# An antibody Fv against a THUMP domain-containing protein

The starting design is an antibody Fv that sits across a largely helical face of a THUMP domain-containing protein from Leptotrichia sp. oral taxon 215. Nothing here has been assayed: all structures and effects on binding are a model's predictions.

Target sequence, possibly a single domain: MILLGRKNNIIKNRGFQMCLEEIESYLKDKYHLNSLLIKKKELILIIEGDGNNIRKDRALNDLKIKFSSYKIPDKIEIIKRFERTVTGKIKIKV

Starting design: VH: EVQLVESGGGLVQPGKSLKLSCEASGFTFSDNVMHWVRQAPGRGLESVAYISGDSRDIKYADAVKGRFTVSRDNAKNLLFLQMNILKSEDTAMYYCARYDAGIYYWGQGTMVTVSS VL: DIQMTQSPSSLPASLGDRVTINCQASQDISDAFNWYQQKPGKAPKLLIYYATELIDGVPSRFSGSGSGRDSSFTISSLESEDIGSYYCQQGYIPLLTFGPGTKLEIK

This is the structural model for those sequences.
Amino acid sequence: MILLGRKNNIIKNRGFQMCLEEIESYLKDKYHLNSLLIKKKELILIIEGDGNNIRKDRALNDLKIKFSSYKIPDKIEIIKRFERTVTGKIKIKV
Amino acid sequence: EVQLVESGGGLVQPGKSLKLSCEASGFTFSDNVMHWVRQAPGRGLESVAYISGDSRDIKYADAVKGRFTVSRDNAKNLLFLQMNILKSEDTAMYYCARYDAGIYYWGQGTMVTVSS
Amino acid sequence: DIQMTQSPSSLPASLGDRVTINCQASQDISDAFNWYQQKPGKAPKLLIYYATELIDGVPSRFSGSGSGRDSSFTISSLESEDIGSYYCQQGYIPLLTFGPGTKLEIK
Repeated sequence: MILLGRKNNIIKNRGFQMCLEEIESYLKDKYHLNSLLIKKKELILIIEGDGNNIRKDRALNDLKIKFSSYKIPDKIEIIKRFERTVTGKIKIKV
Repeated sequence: EVQLVESGGGLVQPGKSLKLSCEASGFTFSDNVMHWVRQAPGRGLESVAYISGDSRDIKYADAVKGRFTVSRDNAKNLLFLQMNILKSEDTAMYYCARYDAGIYYWGQGTMVTVSS
Repeated sequence: DIQMTQSPSSLPASLGDRVTINCQASQDISDAFNWYQQKPGKAPKLLIYYATELIDGVPSRFSGSGSGRDSSFTISSLESEDIGSYYCQQGYIPLLTFGPGTKLEIK
């Protein structure tokens, strides 16, 4: 299933409520990284990249220090490019 | 301009209590993790405590667990360190520090002397 | 917890010398090594973060390198104002952990 955007940015992780957009916006604003945070069984952060490993690594390190531990992703995935709608929203393949 | 100003240090007797404060300005305090770091005279730097912006992630150095409590008042831009059951080995300059994206900003420190 | 070690503990050197201080972490911390200078009676001053990134206003004679478990800090030509203590610090996980320090002295 392809998601054309996200209806619910507030999820519960490790017993605490968190906002998925908080992490995504931080990475965009501070590190110029496009990302999508998804809660399934695990908290998965998907980062759009083409091999800029230094910026990605420093951004991920910053997350671990800046945010409370319950907000830290369980897995990190790299995708070359997100598919987007004509309105610019990221499509999520389910 | 980022400013961090520690206060509340002084001379105290062993077994007594003291509360340190750090007043922050020039950044959004509630978005930032904060640290207490100390340095005994002639010694190296030693972490004391860490507190996340929402106070939900707190850590202490082993030497102070059970005796010290870190807290914050985000409405007043204040960081605190409640120090109980003080020992002579707690004598040190105490700094607060702010982390932002790989960079640590430090206050001037406040001196705590624990002596009979 | 991540333990940090430093060598040497004391470093006598002459003006104009190339000076190198080494730091080791107890585990891989990628490039999350920070380097501080501290003058007597002053707060620590951050010089280098992420092993190689020079803080604005720090003279270019200071440099850093390394990743994984090892980082090095170098002063290319020692000046009298560089005397003081130098600390490495891991920037990888809370709590902050510092090396024991290196005292740099003119011999």

Numbering is sequential along each chain, and binder residues are marked VH or VL. CDR-H2 lies against target Phe16 and the stretch from Ile65 to Tyr70, while CDR-H3 reaches target Lys30, Asp62 and Ile65. VL Asp31, Tyr50 and Glu53 gather around target Arg58, and the backbone of VL Gly91 hydrogen-bonds to target Asn61. Each step is compared with the template, the best design so far.

## The VL loops and their VH partners

Step 1. What do histidine in place of VL Ala32 and aspartate in place of VL Tyr50 do to binding?

Result: They severely impair predicted binding, and the template stands. VL Ala32 only grazes target Asn61, whereas VL Tyr50 rests against target Arg58 and hydrogen-bonds to its backbone. Losing the ring or crowding the alanine's site could be responsible, but the variant cannot be placed reliably enough to tell.

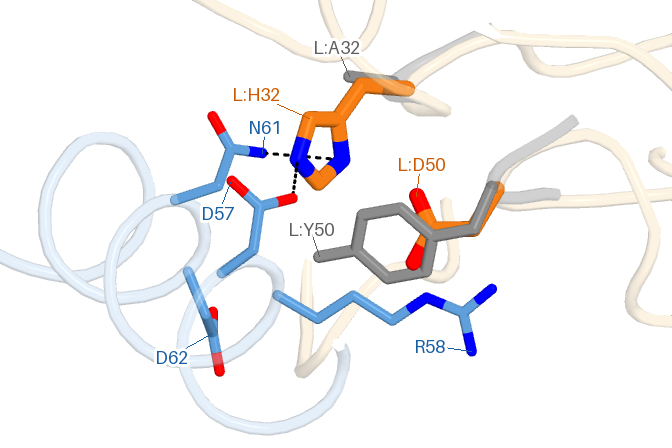
Aspartate in place of VL Tyr50 and histidine in place of VL Ala32, with old side chains gray, new ones orange, and target Asp57, Arg58, Asn61 and Asp62 blue. Here and below, any dashes link polar atoms that lie close in one sampled model; the text counts only contacts that most of the models share.

Step 2. Could phenylalanine in place of VH Tyr99 and isoleucine in place of VL Glu53 cost the binder some grip?

Result: Yes, the modelled grip loosens greatly, and both are dropped. Phenylalanine lacks the hydroxyl that VH Tyr99 can offer target Asp62, and isoleucine cannot reproduce the salt bridge from VL Glu53 to target Arg58. With no dependable pose, neither loss can be singled out.

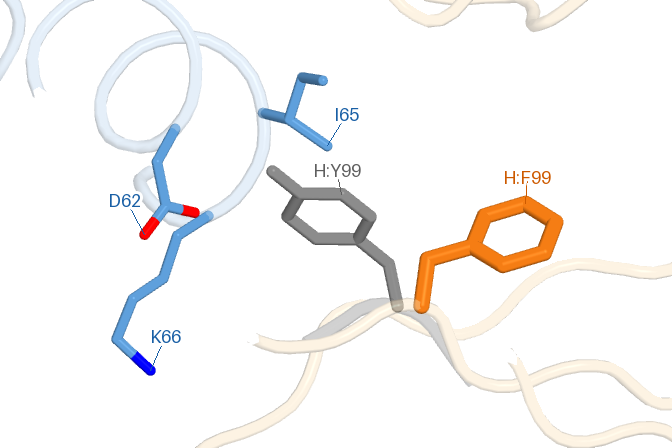
Phenylalanine in place of VH Tyr99, laid onto the template's pose beside target Asp62, Ile65 and Lys66.

Step 3. With tyrosine in place of VH Arg56 and arginine in place of VL Glu53, does the variant bind less or more avidly?

Result: Far less avidly, by prediction, so the template stays. VH Arg56 lies against target Phe16 and Tyr70, hydrogen-bonding to the latter, and the variant's contacts are uncertain. Arginine at VL 53 might repel target Arg58, though the pair does not isolate that effect.

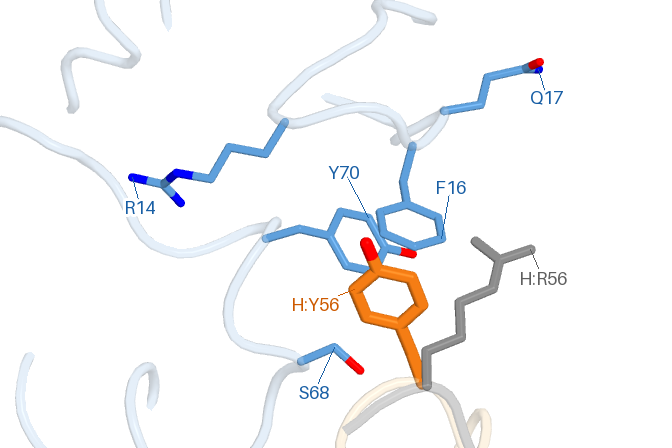
Tyrosine in place of VH Arg56, laid onto the template's pose near target Phe16, Ser68 and Tyr70.

Step 4. If the template acquires glutamate in place of VH Asp100 and asparagine in place of VL Asp31, which way does binding move?

Result: Steeply downward, the model predicts, and neither is kept. VH Asp100 forms a salt bridge with target Lys30, as VL Asp31 does with target Arg58. One substitution lengthens an acid and the other removes a charge, but no trustworthy pose emerges to explain so large a fall.

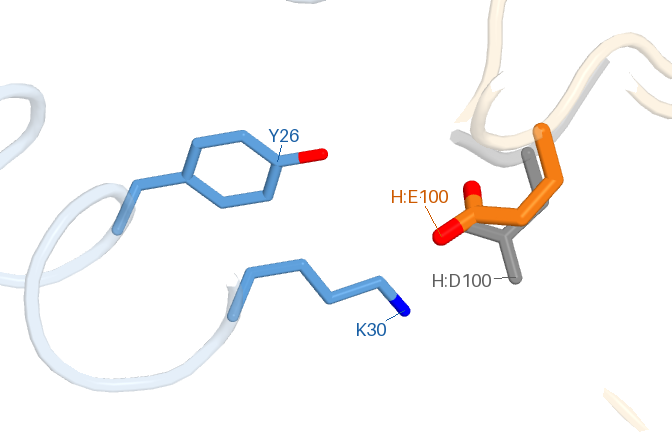
Glutamate in place of VH Asp100, laid onto the template's pose near target Tyr26 and Lys30.

Step 5. Is binding worse or better with tyrosine in place of VL Glu53?

Result: Much worse, as computed, and the starting design remains the template. The glutamate lies along target Arg58 and pairs with its charge. The variant has no convincing placement, but this lone substitution suggests that a bulky, neutral ring suits the site poorly.

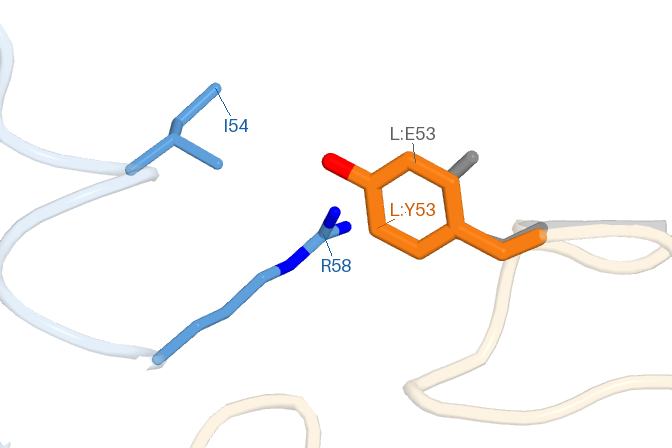
Tyrosine in place of VL Glu53, laid onto the template's pose near target Ile54 and Arg58.

## CDR-H2 and CDR-H3

Step 6. What do alanine in place of VH Ser52 and tyrosine in place of VH Arg56 do to binding?

Result: They enhance predicted binding, and both enter the template. VH Ala52 gives up the serine's hydrogen bond to target Ser68 and merely brushes it. VH Tyr56 keeps the arginine's packing against target Phe16 and Tyr70 without the hydrogen bond, and VH Asp57 settles against target Ser69. A less polar surface may suit this aromatic patch, although neither substitution can take the credit alone.

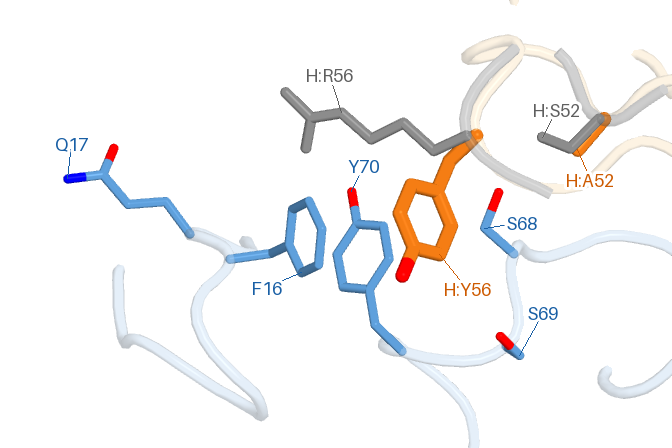
Tyrosine in place of VH Arg56 and alanine in place of VH Ser52, with target Phe16, Ser68, Ser69 and Tyr70.

Step 7. Could tryptophan in place of VH Asp100 and tyrosine in place of VL Thr52 weaken the binder's grip?

Result: Yes, the grip is expected to loosen, and both are discarded. VH Trp100 trades the salt bridge with target Lys30 for packing against target Tyr26, Lys30 and Lys66. VL Tyr52 hydrogen-bonds to target Arg58, which the threonine hardly reaches. The added contact may not repay the loss of an acid near these lysines.

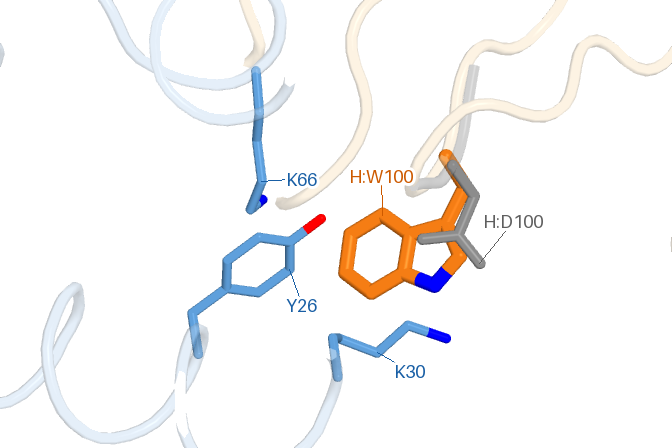
Tryptophan in place of VH Asp100, with target Tyr26, Lys30 and Lys66.

Step 8. Does the variant with leucine in place of VH Tyr99 bind less or more avidly than the template?

Result: About equally avidly in the model, so the tyrosine stays. Leucine loses the hydrogen bond to target Asp62 and the packing against Asp62 and Ile65. The links from VH Tyr50 to target Ile65 and from VH Asp100 to target Lys30 also disappear. New hydrogen bonds may compensate: VH Asn32 reaches target Lys66, and VL Tyr50 reaches target Asn61 and Asp62.

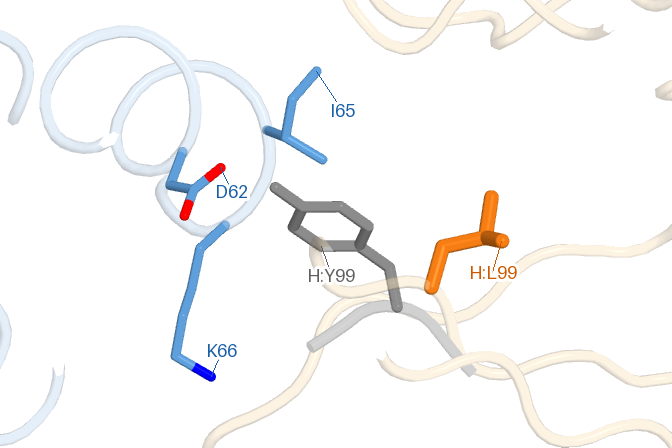
Leucine in place of VH Tyr99, with target Asp62, Ile65 and Lys66.

## CDR-L2 and CDR-L3

Step 9. Suppose the template takes serine in place of VH Ala52 and glutamate in place of VL Tyr50. Where does binding go?

Result: Sharply downward in the prediction, leaving the template intact. VH Ser52 regains its hydrogen bond to target Ser68, while VH Asp54 loses a salt bridge with target Lys71. VL Glu50 lies against target Arg58 and pairs with its charge, but forfeits the tyrosine's backbone-mediated hydrogen bonds. Together with step 1, this suggests that an acid replaces this ring poorly, though neither step tests it alone.

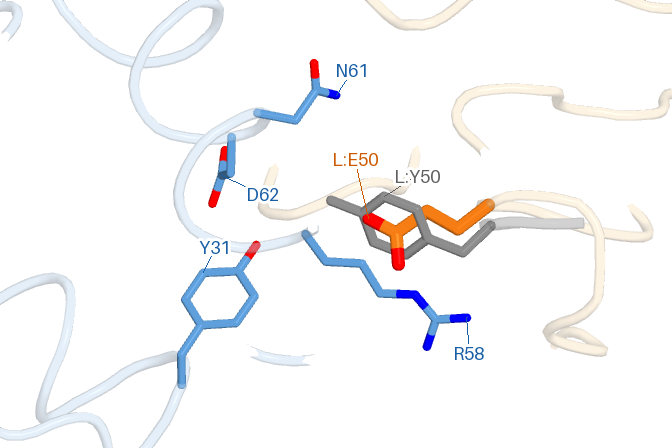
Glutamate in place of VL Tyr50, with target Tyr31, Arg58, Asn61 and Asp62.

Step 10. Is binding worse or better with serine in place of VL Glu53 and valine in place of VL Ile93?

Result: Neither; predicted binding is about unchanged, and the template is retained. VL Ser53 hydrogen-bonds to target Arg58 instead of forming a salt bridge, and VL Val93 skims target Ile65 just as isoleucine does. The charge at VL 53 thus seems dispensable here, provided a compact polar group still engages the arginine.

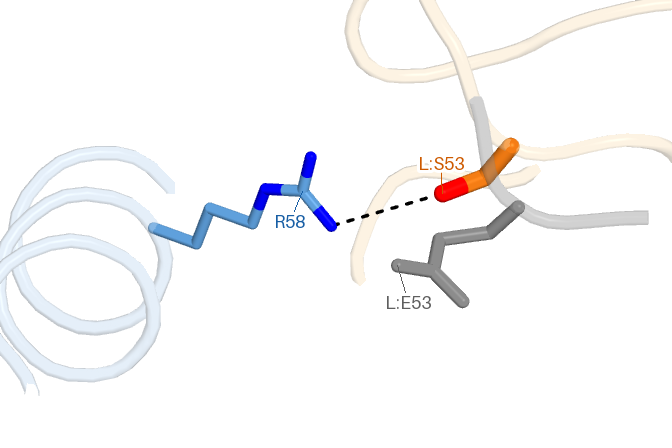
Serine in place of VL Glu53, with target Arg58.

Step 11. What does leucine in place of VL Gly91 do to binding?

Result: It enhances computed binding and joins the template. The glycine by now only grazes target Asn61 and Ile65, whereas the leucine's backbone hydrogen-bonds to Asn61. VL Tyr50 also bonds to that asparagine, and the backbone of VL Tyr92 to target Lys64. Meanwhile VH Tyr50 releases target Ile65's backbone, and VH Asp54 loses its bridge to target Lys71. Since leucine is less flexible than glycine, it may help by holding CDR-L3 in a useful shape.

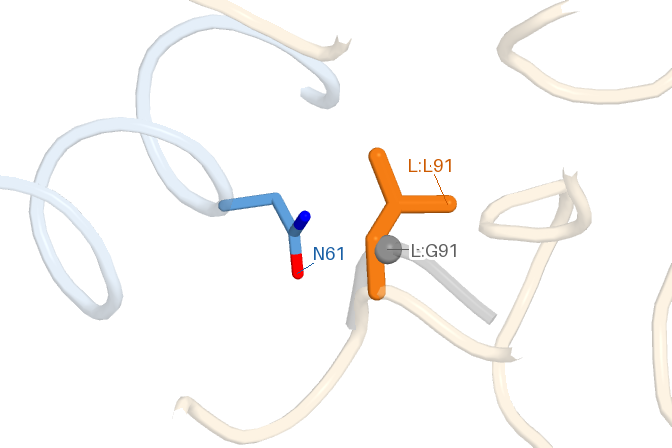
Leucine in place of VL Gly91, with target Asn61.

## The centre and flanks of the interface

Step 12. Could lysine in place of VH Tyr99 and histidine in place of VH Tyr104 cost the binder some grip?

Result: Yes, the predicted grip loosens drastically, and neither is adopted. VH Tyr99's hold on target Asp62 and Ile65 vanishes, as do VH Tyr104's faint touch on Ile65 and VL Tyr92's bond to target Lys64. VH Asn32 gains a hydrogen bond to target Lys66, but VH Arg98 ends up near the like charge of target Lys30. Because leucine is tolerated at VH 99, added positive charge or the histidine is a likelier cause than losing that ring.

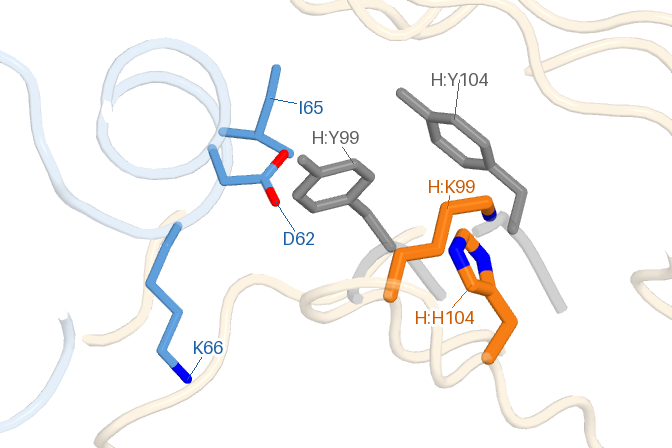
Lysine in place of VH Tyr99 and histidine in place of VH Tyr104, with target Asp62, Ile65 and Lys66.

Step 13. With glycine in place of VH Asp31 and aspartate in place of VH Tyr56, does the variant bind less or more avidly?

Result: Less avidly, as modelled, so the template holds. VH Gly31 loses the backbone hydrogen bond to target Lys66. VH Asp56 bonds to target Ser68 and still meets Tyr70 but leaves Phe16, and VH Asp57 lets go of target Ser68 and Ser69. New hydrogen bonds from VH Asn32 to target Lys66 and from VH Asp100 to target Tyr26 apparently fall short. Aspartate may be too small and polar to cover the aromatic patch.

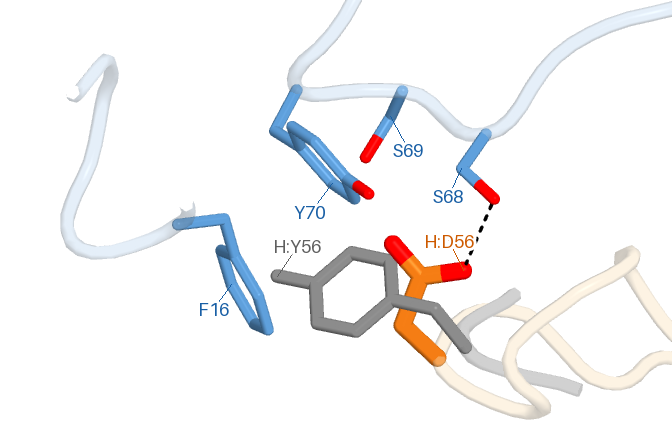
Aspartate in place of VH Tyr56, with target Phe16, Ser68, Ser69 and Tyr70.

Step 14. If the template acquires alanine in place of VL Leu91, which way does binding move?

Result: Downward, the model expects, and leucine stays. Alanine loses the backbone bond to target Asn61 and scarcely meets Ile65. The bonds that VL Tyr50 and Tyr92 gain in step 11 go too. VH Tyr50, VH Ala52 and VL Tyr50 pick up contacts with target Ile65, Ser68 and Tyr31 respectively, seemingly too little to compensate. Leucine's bulk, beyond simply replacing glycine, probably helps position the loop.

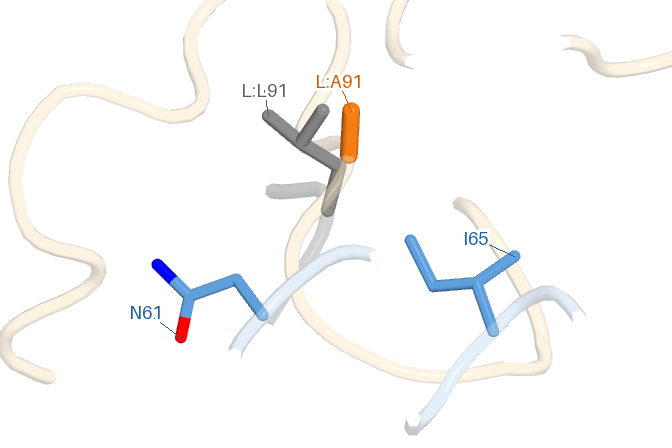
Alanine in place of VL Leu91, with target Asn61 and Ile65.

Step 15. Is binding worse or better with arginine in place of VH Tyr56 and tyrosine in place of VL Asp31?

Result: Better, by prediction, and both are kept. VH Arg56 covers target Phe16 and Tyr70 and restores the hydrogen bond to Tyr70. VL Tyr31 exchanges the salt bridge with target Arg58 for nonpolar contact with target Ile54. VH Tyr50, Ala52 and Asp54 engage target Ile65, Ser68 and Lys71 respectively, while VH Asp57 loses some contact with target Ser69, as VL Tyr50 does with target Arg58. Either substitution, or both, could supply the gain.

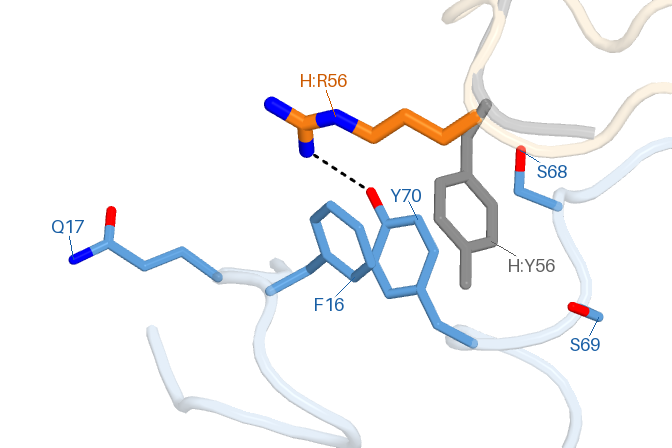
Arginine in place of VH Tyr56, with target Phe16, Ser68, Ser69 and Tyr70.

## The whole interface

The best design overall comes from step 15: VH: EVQLVESGGGLVQPGKSLKLSCEASGFTFSDNVMHWVRQAPGRGLESVAYIAGDSRDIKYADAVKGRFTVSRDNAKNLLFLQMNILKSEDTAMYYCARYDAGIYYWGQGTMVTVSS VL: DIQMTQSPSSLPASLGDRVTINCQASQDISYAFNWYQQKPGKAPKLLIYYATELIDGVPSRFSGSGSGRDSSFTISSLESEDIGSYYCQQLYIPLLTFGPGTKLEIK

It differs from the start by VH Ala52, VL Tyr31 and VL Leu91. Its predicted binding is far better, and its interface is modelled with confidence.

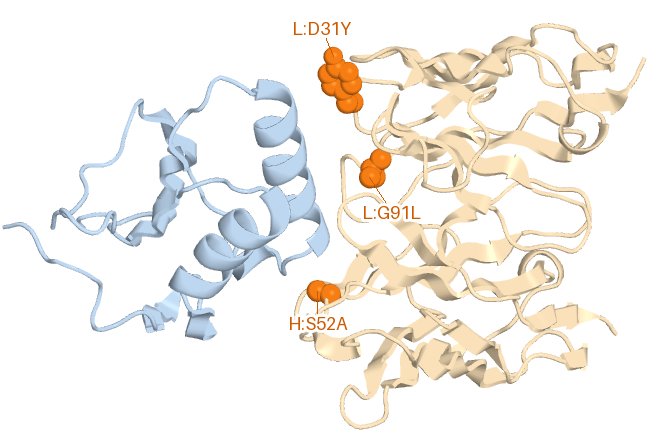
The final complex, with the target pale blue, the binder pale orange, and side chains that differ from the start as orange spheres.

## What this target wants

In CDR-H2, the predictions favor a large side chain, arginine or tyrosine, at VH 56 over target Phe16 and Tyr70. The best design flanks it with a small VH Ala52 and with VH Asp54 and Asp57, which bond along target Ser68 to Lys71. In CDR-H3, it keeps VH Asp100 opposite target Lys30 and VH Tyr99 against target Asp62 and Ile65, although leucine at VH 99 does about as well.

On the VL side, the predictions favor Leu91 over glycine or alanine, the clearest gain from a single substitution. They also favor meeting target Arg58 with VL Tyr50 and with glutamate or serine at VL 53, while VL Tyr31 covers target Ile54.

Tyrosine at VL 53 is disfavored on its own. On the weaker evidence of paired substitutions, the predictions also argue against isoleucine or arginine there, acids at VL 50 or VH 56, lysine at VH 99, and replacing VH Asp100 with glutamate or tryptophan.